# A helical minibinder against a bacterial DUF5615 protein

The surface covered by the binder ran from a helix of the target, across a tyrosine-bearing loop and a short strand, to neighbouring phenylalanine and tryptophan side chains and a glycine-rich tail. The target was a bacterial DUF5615 domain-containing protein, and the binder was a 64-residue design with three helices.

Target sequence: MKVYLDDDMDSNVLIGLLEKAGHKVVSPRAAGTRGQTDENHLRYAAEQGFVLLTANAVDFIELHQQWMSRRETHHGILIVYRENNPVQDMTLQEIAQAITRVERSGLGLENSYQNLNFWRGGGQA

Starting binder: MSAALLELLRRANEAMERDRDKEIHREYAALSRKHGGLEEKSDEELAAAERELEEFIERVRRRQ

Modelled complex:
């Protein structure tokens, strides 16, 4: 999957995990988009053919709705709900695994978003 | 993931697009934490997740 990271997901550890899983990743640092607005991040992802990964659920769901009403399109938004609780929040490894699960499912992401927490992988037996 | 469960998730997302209430988003996050990893769940756990998702969708829609 081609994944563009929002500023809040721009982590060298996450980038490495995603690349190891076979994804192509672009960060705001690499794209020159660091510190730009949420809409500019989504626009970059849409123009470059990337799915956007973010932890800013409320803002990006609203932005998604605004884009649909204006007939603007994107390649998908993956949302991580975080509660500032490291026991409950997905780790970076779990985020990378969840993204791979979404890809493997064959679910189309065009002009849609997914709550990535539902795709959280596993408990190992 | 089953087609029925994917349809429920699609319906939940559709409801969330119309609701910007932080408490509703917090409920959705909590639901996804409780029922995360649906591909690894037993039939009983999946049935519980489907019930709770259905109830959540209906509650959000009643607010609209």

All structures and binding outcomes here were computed, and none was measured. Each trial made substitutions in the best binder so far, called the reference, and was compared with it.

## The helices and the aromatic patch

Trial 1 combined E17S, H25V and A29L. Binder E17 had hydrogen-bonded to target H64 and lain against Y113, while H25 touched target V58 and I61 and hydrogen-bonded to Y81, which A29 also touched. Predicted affinity was about unchanged, and the starting design remained the reference. Both hydrogen bonds disappeared, but V25 still met V58 and I61, and L29 added target A57. New nonpolar contact may have offset the losses.

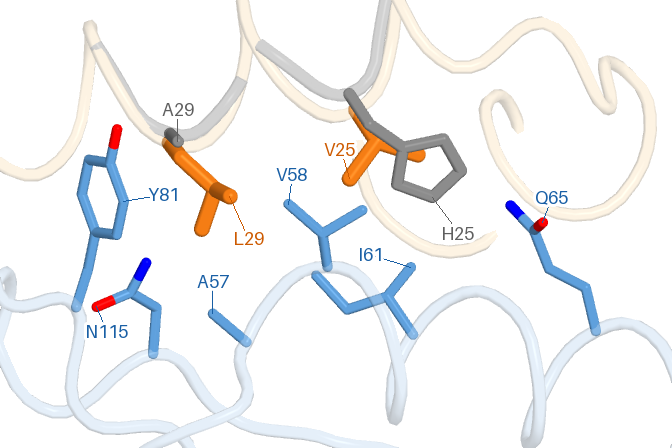
H25V and A29L near target A57, V58, I61 and Y81, with old side chains in gray, new ones in orange and target residues in blue. Only one of the repeated predictions is pictured each time, with dashes for its possible hydrogen bonds; some don't hold up in repeat predictions, and the text doesn't count them.

Trial 2 made L6D, N13A and L53Q. The binder's leucines had rested on target W119 and F118, respectively, and N13 had hydrogen-bonded to the Y113 backbone. The set was predicted to destabilize the complex severely. No reliable pose emerged, plausibly because polar groups replaced the leucines covering the rings and alanine has no side-chain hydrogen bonds.

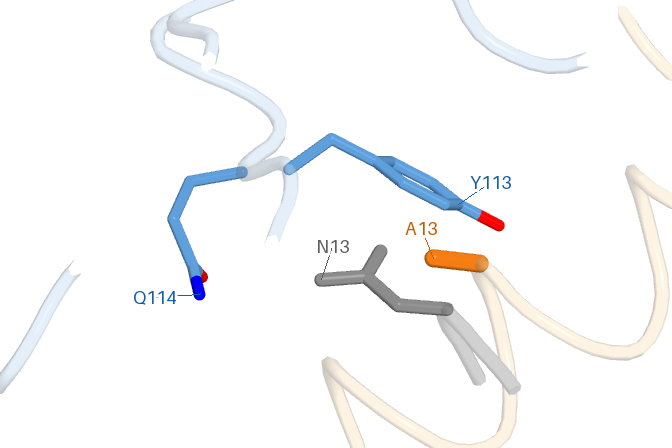
N13A beside target Y113 and Q114.

In trial 3, M1Y, L9V and G37D altered the binder's contacts with target W119, F118 and the F118 and R120 backbone, respectively. Predicted affinity fell sharply. Y1 and V9 kept their aromatic partners, but D37 retained only the bond to R120, and binder E40 lost its salt bridge to target R101. The loop may have needed glycine's flexibility, though that substitution was not isolated.

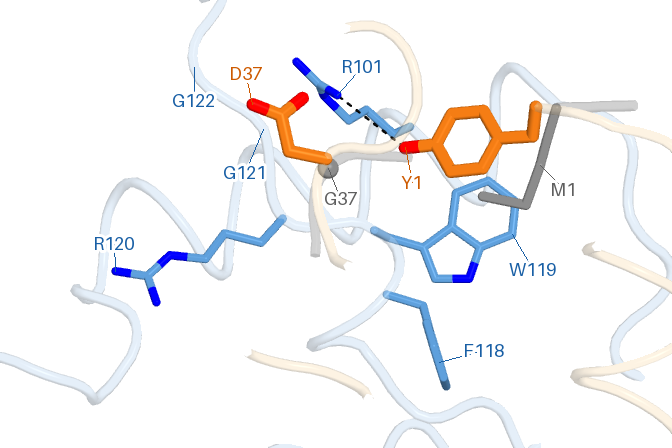
G37D and M1Y near target F118, W119, R120 and G121.

Trial 4 introduced L6M, E17R and Y28E. Binder L6 had touched target W119, E17 had met H64 and Y113, and Y28 had spanned Y81, N115 and F118. The modelled interaction became much weaker, with no dependable pose. Putting a carboxylate between two aromatic rings was one likely cost.

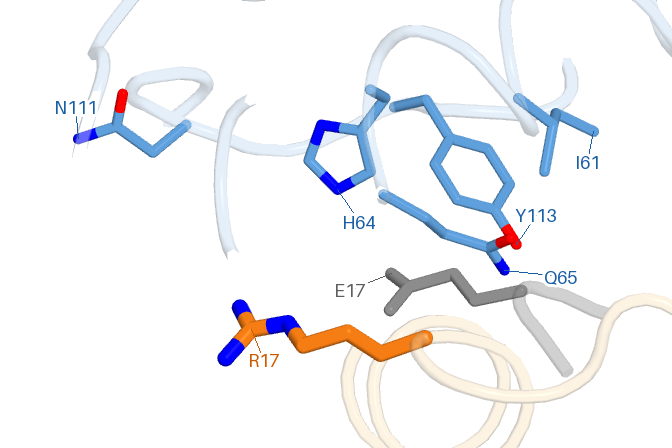
E17R near target H64, Q65 and Y113.

L6Q, Y28W and S32N made up trial 5. Besides the L6 and Y28 contacts just described, these affected binder S32, which hydrogen-bonded to target N115 and sat against N117 and F118. They were predicted to weaken binding greatly, and the binder could not be placed with confidence. Two larger side chains may have crowded the site, while glutamine offered W119 a more polar partner.

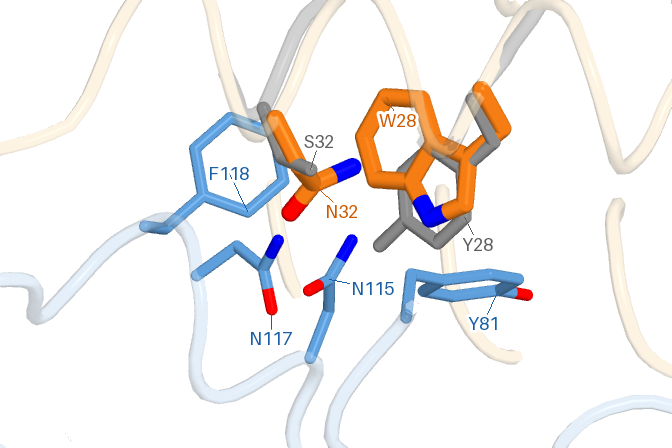
S32N and Y28W near target Y81, N115, N117 and F118.

## The binder loop and the flanking helices

Trial 6 tested E39D alone, where the binder's glutamate had only grazed target R101 and W119. Predicted affinity was lower. D39 nevertheless formed a salt bridge with R101, so the contacts did not explain the loss. An added ion pair need not be a net gain, since both charges must give up some water.

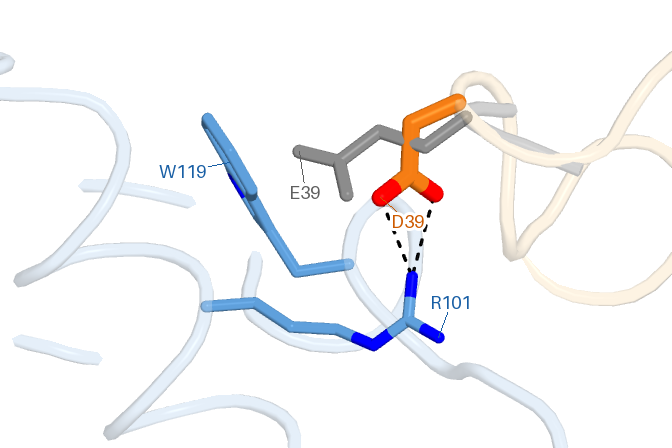
E39D beside target R101 and W119.

Trial 7, G36F, replaced a binder glycine lying just within reach of target N117, F118 and R120. It was predicted to destabilize the complex markedly. F36 met F118, but the pose shifted, breaking the hydrogen bonds from binder E17 and H25 to target H64 and Y81. The ring apparently could not fit without displacing the binder.

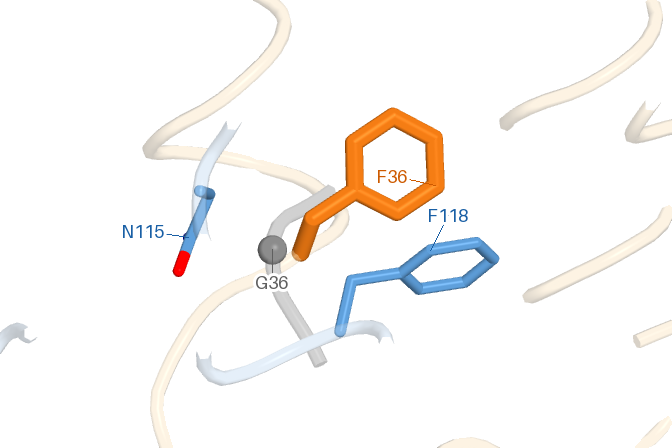
G36F near target N115 and F118.

In trial 8, Y28K replaced the binder ring that lay against target Y81, N115 and F118. Predicted affinity dropped steeply, and no trustworthy pose remained. This single substitution suggested that a flexible, charged chain could not supply the broad, flat surface suited to this site.

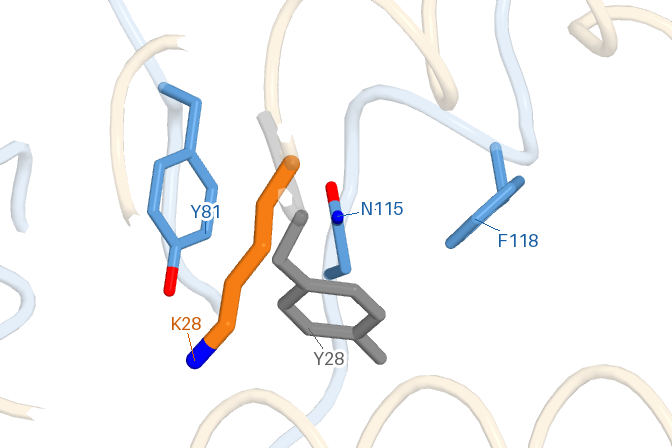
Y28K among target Y81, N115 and F118.

Trial 9 joined M1Q, Y28V and E40L. Binder M1 had touched target W119, Y28 had bridged Y81 and F118, and E40 had bonded to R101 and the G122 backbone. The modelled interaction weakened greatly, leaving the pose uncertain. Valine was probably too short for the span, and leucine could make neither of glutamate's polar bonds.

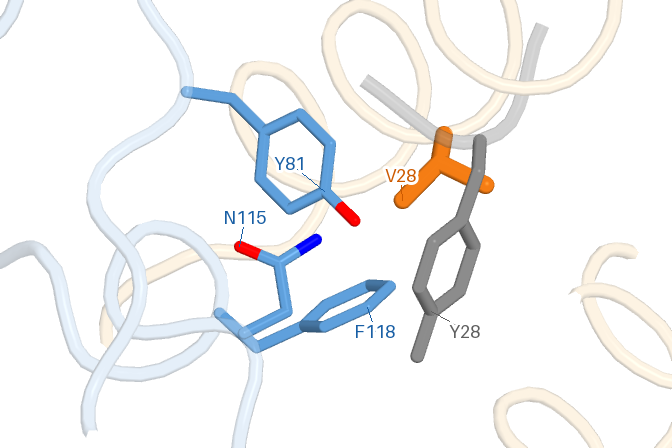
Y28V among target Y81, N115 and F118.

Trial 10 made M16F, S32T and E39N. Binder M16 had brushed target I61, Y81 and Y113, S32 had bonded to N115, and E39 had lain loosely by R101 and W119. Predicted affinity was far lower, again without a credible pose. Added bulk at 16 or 32 may have interfered, but the effects could not be separated.

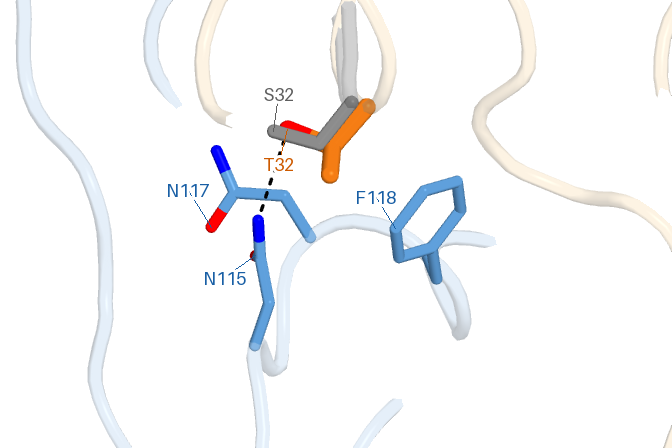
S32T beside target N115, N117 and F118.

## The target helix and the rim around N117

Trial 11, E17A, removed the binder glutamate that hydrogen-bonded to target H64 and touched Y113. The substitution was predicted to strengthen binding, and this design became the reference. A17 rested against target Q65. Alanine favors helices and avoids placing a charge at the interface, which may have outweighed the lost hydrogen bond.

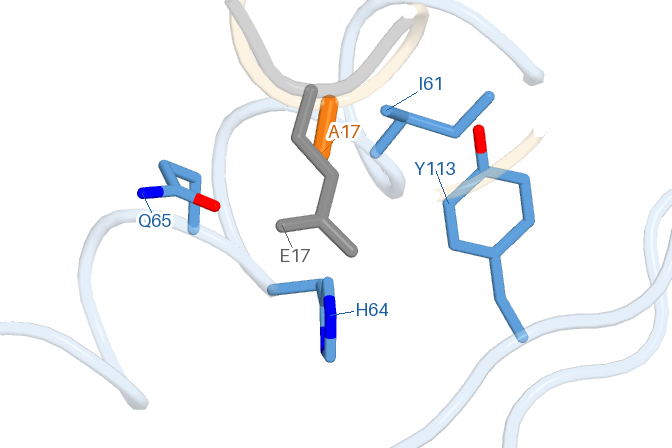
E17A near target I61, H64, Q65 and Y113.

Trial 12 tried S32G, removing the binder hydroxyl that bonded to target N115. Predicted affinity held roughly level, and the substitution was not kept. G32 made little contact, but binder Y28 and A29 gained backbone hydrogen bonds to target N115 and N117, perhaps in compensation.

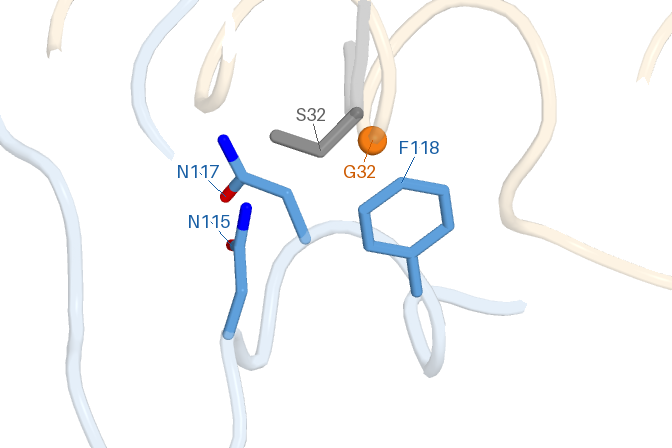
S32G beside target N115, N117 and F118.

Trial 13 combined L6F, R18S and L38Q. Binder L6 had leaned on target W119, while R18 and L38 had only skimmed Q65 and F118. Together they were predicted to weaken binding substantially. F6 still met W119, S18 had no steady partner and Q38 only brushed R101. Binder Y28 lost target F118 and H25 lost its bond to Y81, suggesting that the disturbance had spread.

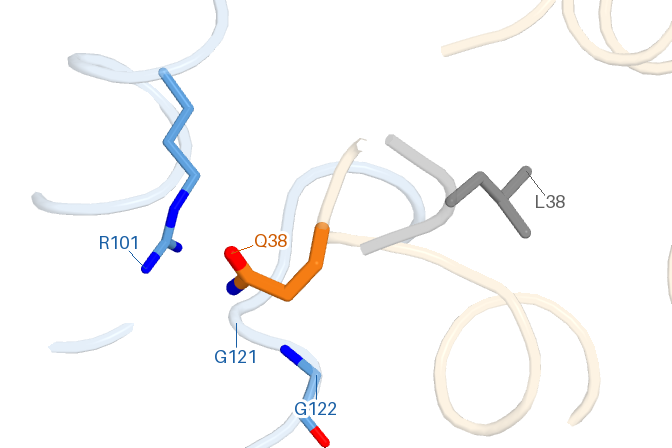
L38Q near target R101, G121 and G122.

Trial 14 brought M16V, G36S and E58A. Binder M16 had lightly touched target I61, Y81 and Y113, G36 had bordered N117, F118 and R120, and binder E58 had no steady contact. Predicted affinity rose, and all three joined E17A in the reference. V16 remained marginal and A58 stayed clear of the target, but S36 settled against R120. Binder S32 and the G37 backbone gained hydrogen bonds to target N117. A better-seated loop was a plausible cause, though no one substitution could be credited.

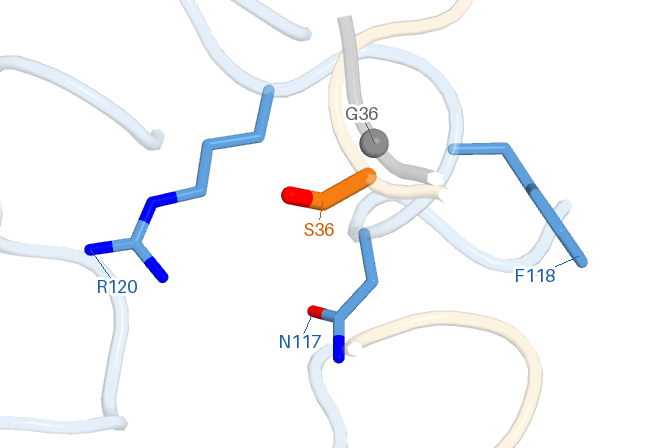
G36S beside target N117, F118 and R120.

In trial 15, the substitutions were M1L, R20K and S32G. Binder M1 had touched target W119, R20 by then had no steady partner, and S32 bonded to both N115 and N117. The modelled interaction got much weaker. L1 kept W119, K20 paired with target E62, and the backbone bonds of trial 12 returned. However, binder G37 and L38 lost backbone bonds to target N117 and F118, which may have mattered more.

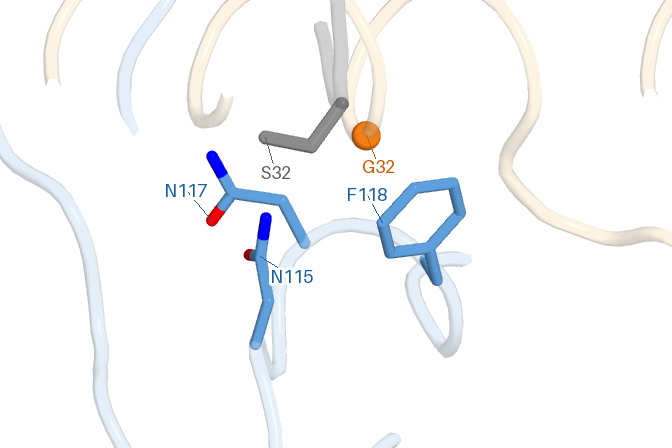
S32G near target N115, N117 and F118.

Trial 16 paired R20K and S32G with R18Q, at a binder position that had just reached target Q65. Predicted affinity fell. Q18 remained peripheral, K20 again paired with target E62, and the same two loop bonds broke. Serine 32 may have helped hold the loop in this newer reference, although R20K was also common to both trials. The contacts did not show why the fall was smaller than with M1L.

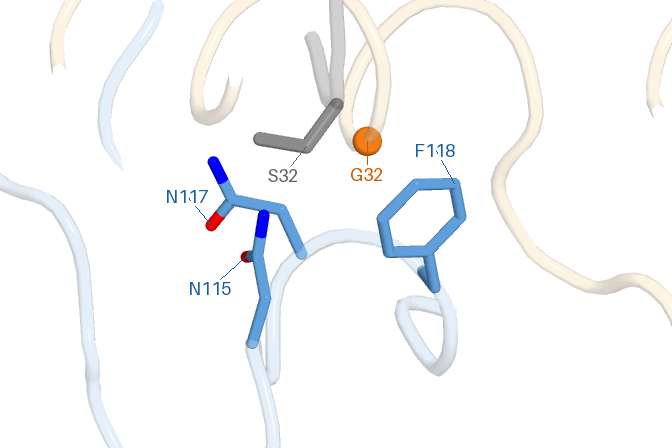
S32G alongside target N115, N117 and F118.

## The strand and the rings on either side

Trial 17, V16F, enlarged a binder residue in slight contact with target Y81 and Y113. It was predicted to destabilize the complex strongly. F16 pressed on I61 and Y113, while binder H25 lost its contact with I61 and its hydrogen bond to Y81. The ring probably intruded on the histidine's site, consistent with the result for the set containing M16F.

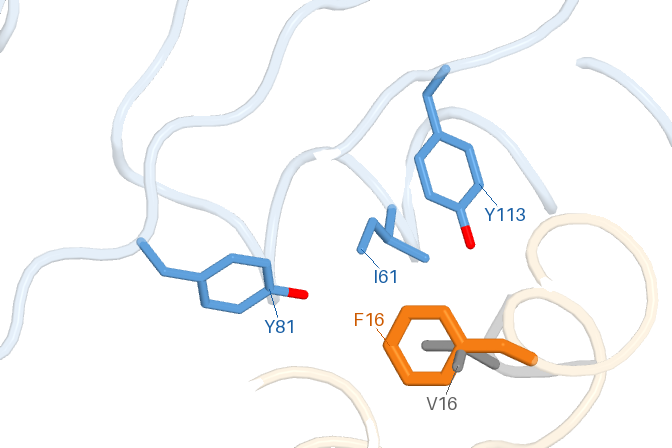
V16F among target I61, Y81 and Y113.

Trial 18 made M1S, L6D and L53R, replacing two binder side chains on target W119 and one on F118. Predicted affinity plunged, and no pose was reliable. The likely reason was the exchange of nonpolar cover on both rings for polar or charged groups.

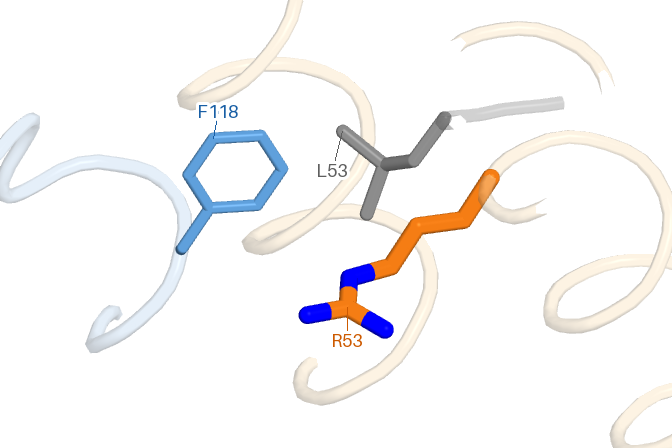
L53R beside target F118.

Trial 19 combined L9I, N13D and E39K. Binder L9 had touched target F118, N13 had bonded to the Y113 backbone, and E39 had by then formed a salt bridge with R101. The modelled interaction was far weaker. I9 stayed on F118, but D13 bonded to Y81 instead, and K39 hardly reached R101. Aspartate lacks asparagine's hydrogen-bond donor and lysine repels arginine, so either could have contributed.

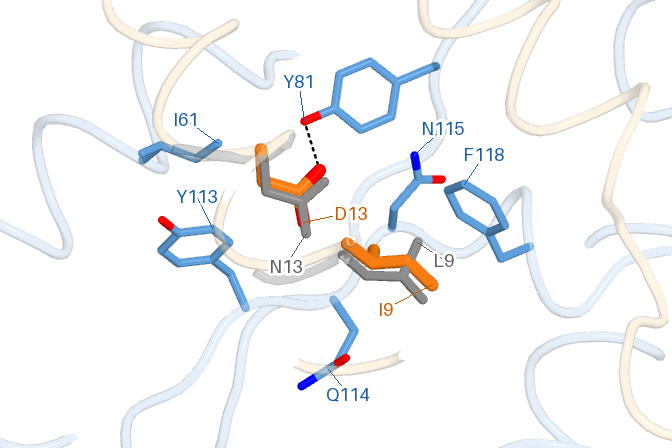
N13D and L9I near target Y81, Y113 and F118.

## The interface as a whole

The best design came from trial 14 and carried M16V, E17A, G36S and E58A. Its predicted affinity was far higher than that of the start, and its interface was modelled with confidence.

Final binder: MSAALLELLRRANEAVARDRDKEIHREYAALSRKHSGLEEKSDEELAAAERELEEFIARVRRRQ

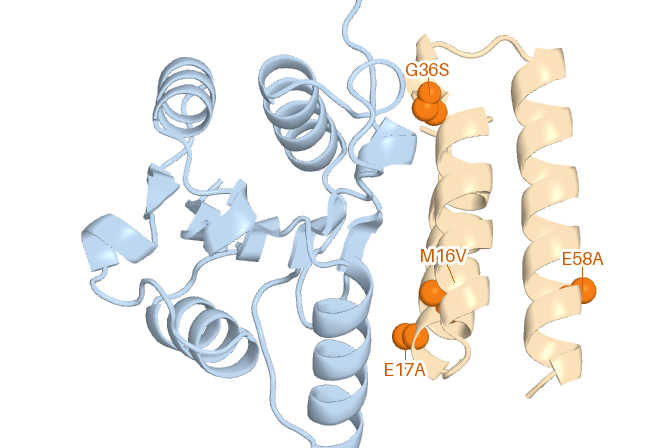
The final complex, with the target pale blue, the binder pale orange and side chains that differ from the start as orange spheres.

The predictions favored tyrosine at binder position 28, spanning target Y81, N115 and F118. They also favored nonpolar cover for the target's rings, with binder M1 and L6 on W119 and L9 and L53 on F118, although these positions were changed only in combination.

Around that core, the best model placed binder N13 on the target Y113 backbone, H25 by V58, I61 and Y81, and S32 between N115 and N117. Binder G37 and L38 made backbone bonds along target N117 and F118, and glutamates at 39 and 40 faced R101. Compact side chains suited binder positions 16, 17 and 36.

The predictions argued against phenylalanine at 16 or 36, lysine at 28 and aspartate at 39, and less directly against polar replacements for the leucines. A new contact was of little use when it displaced those already holding the binder in position.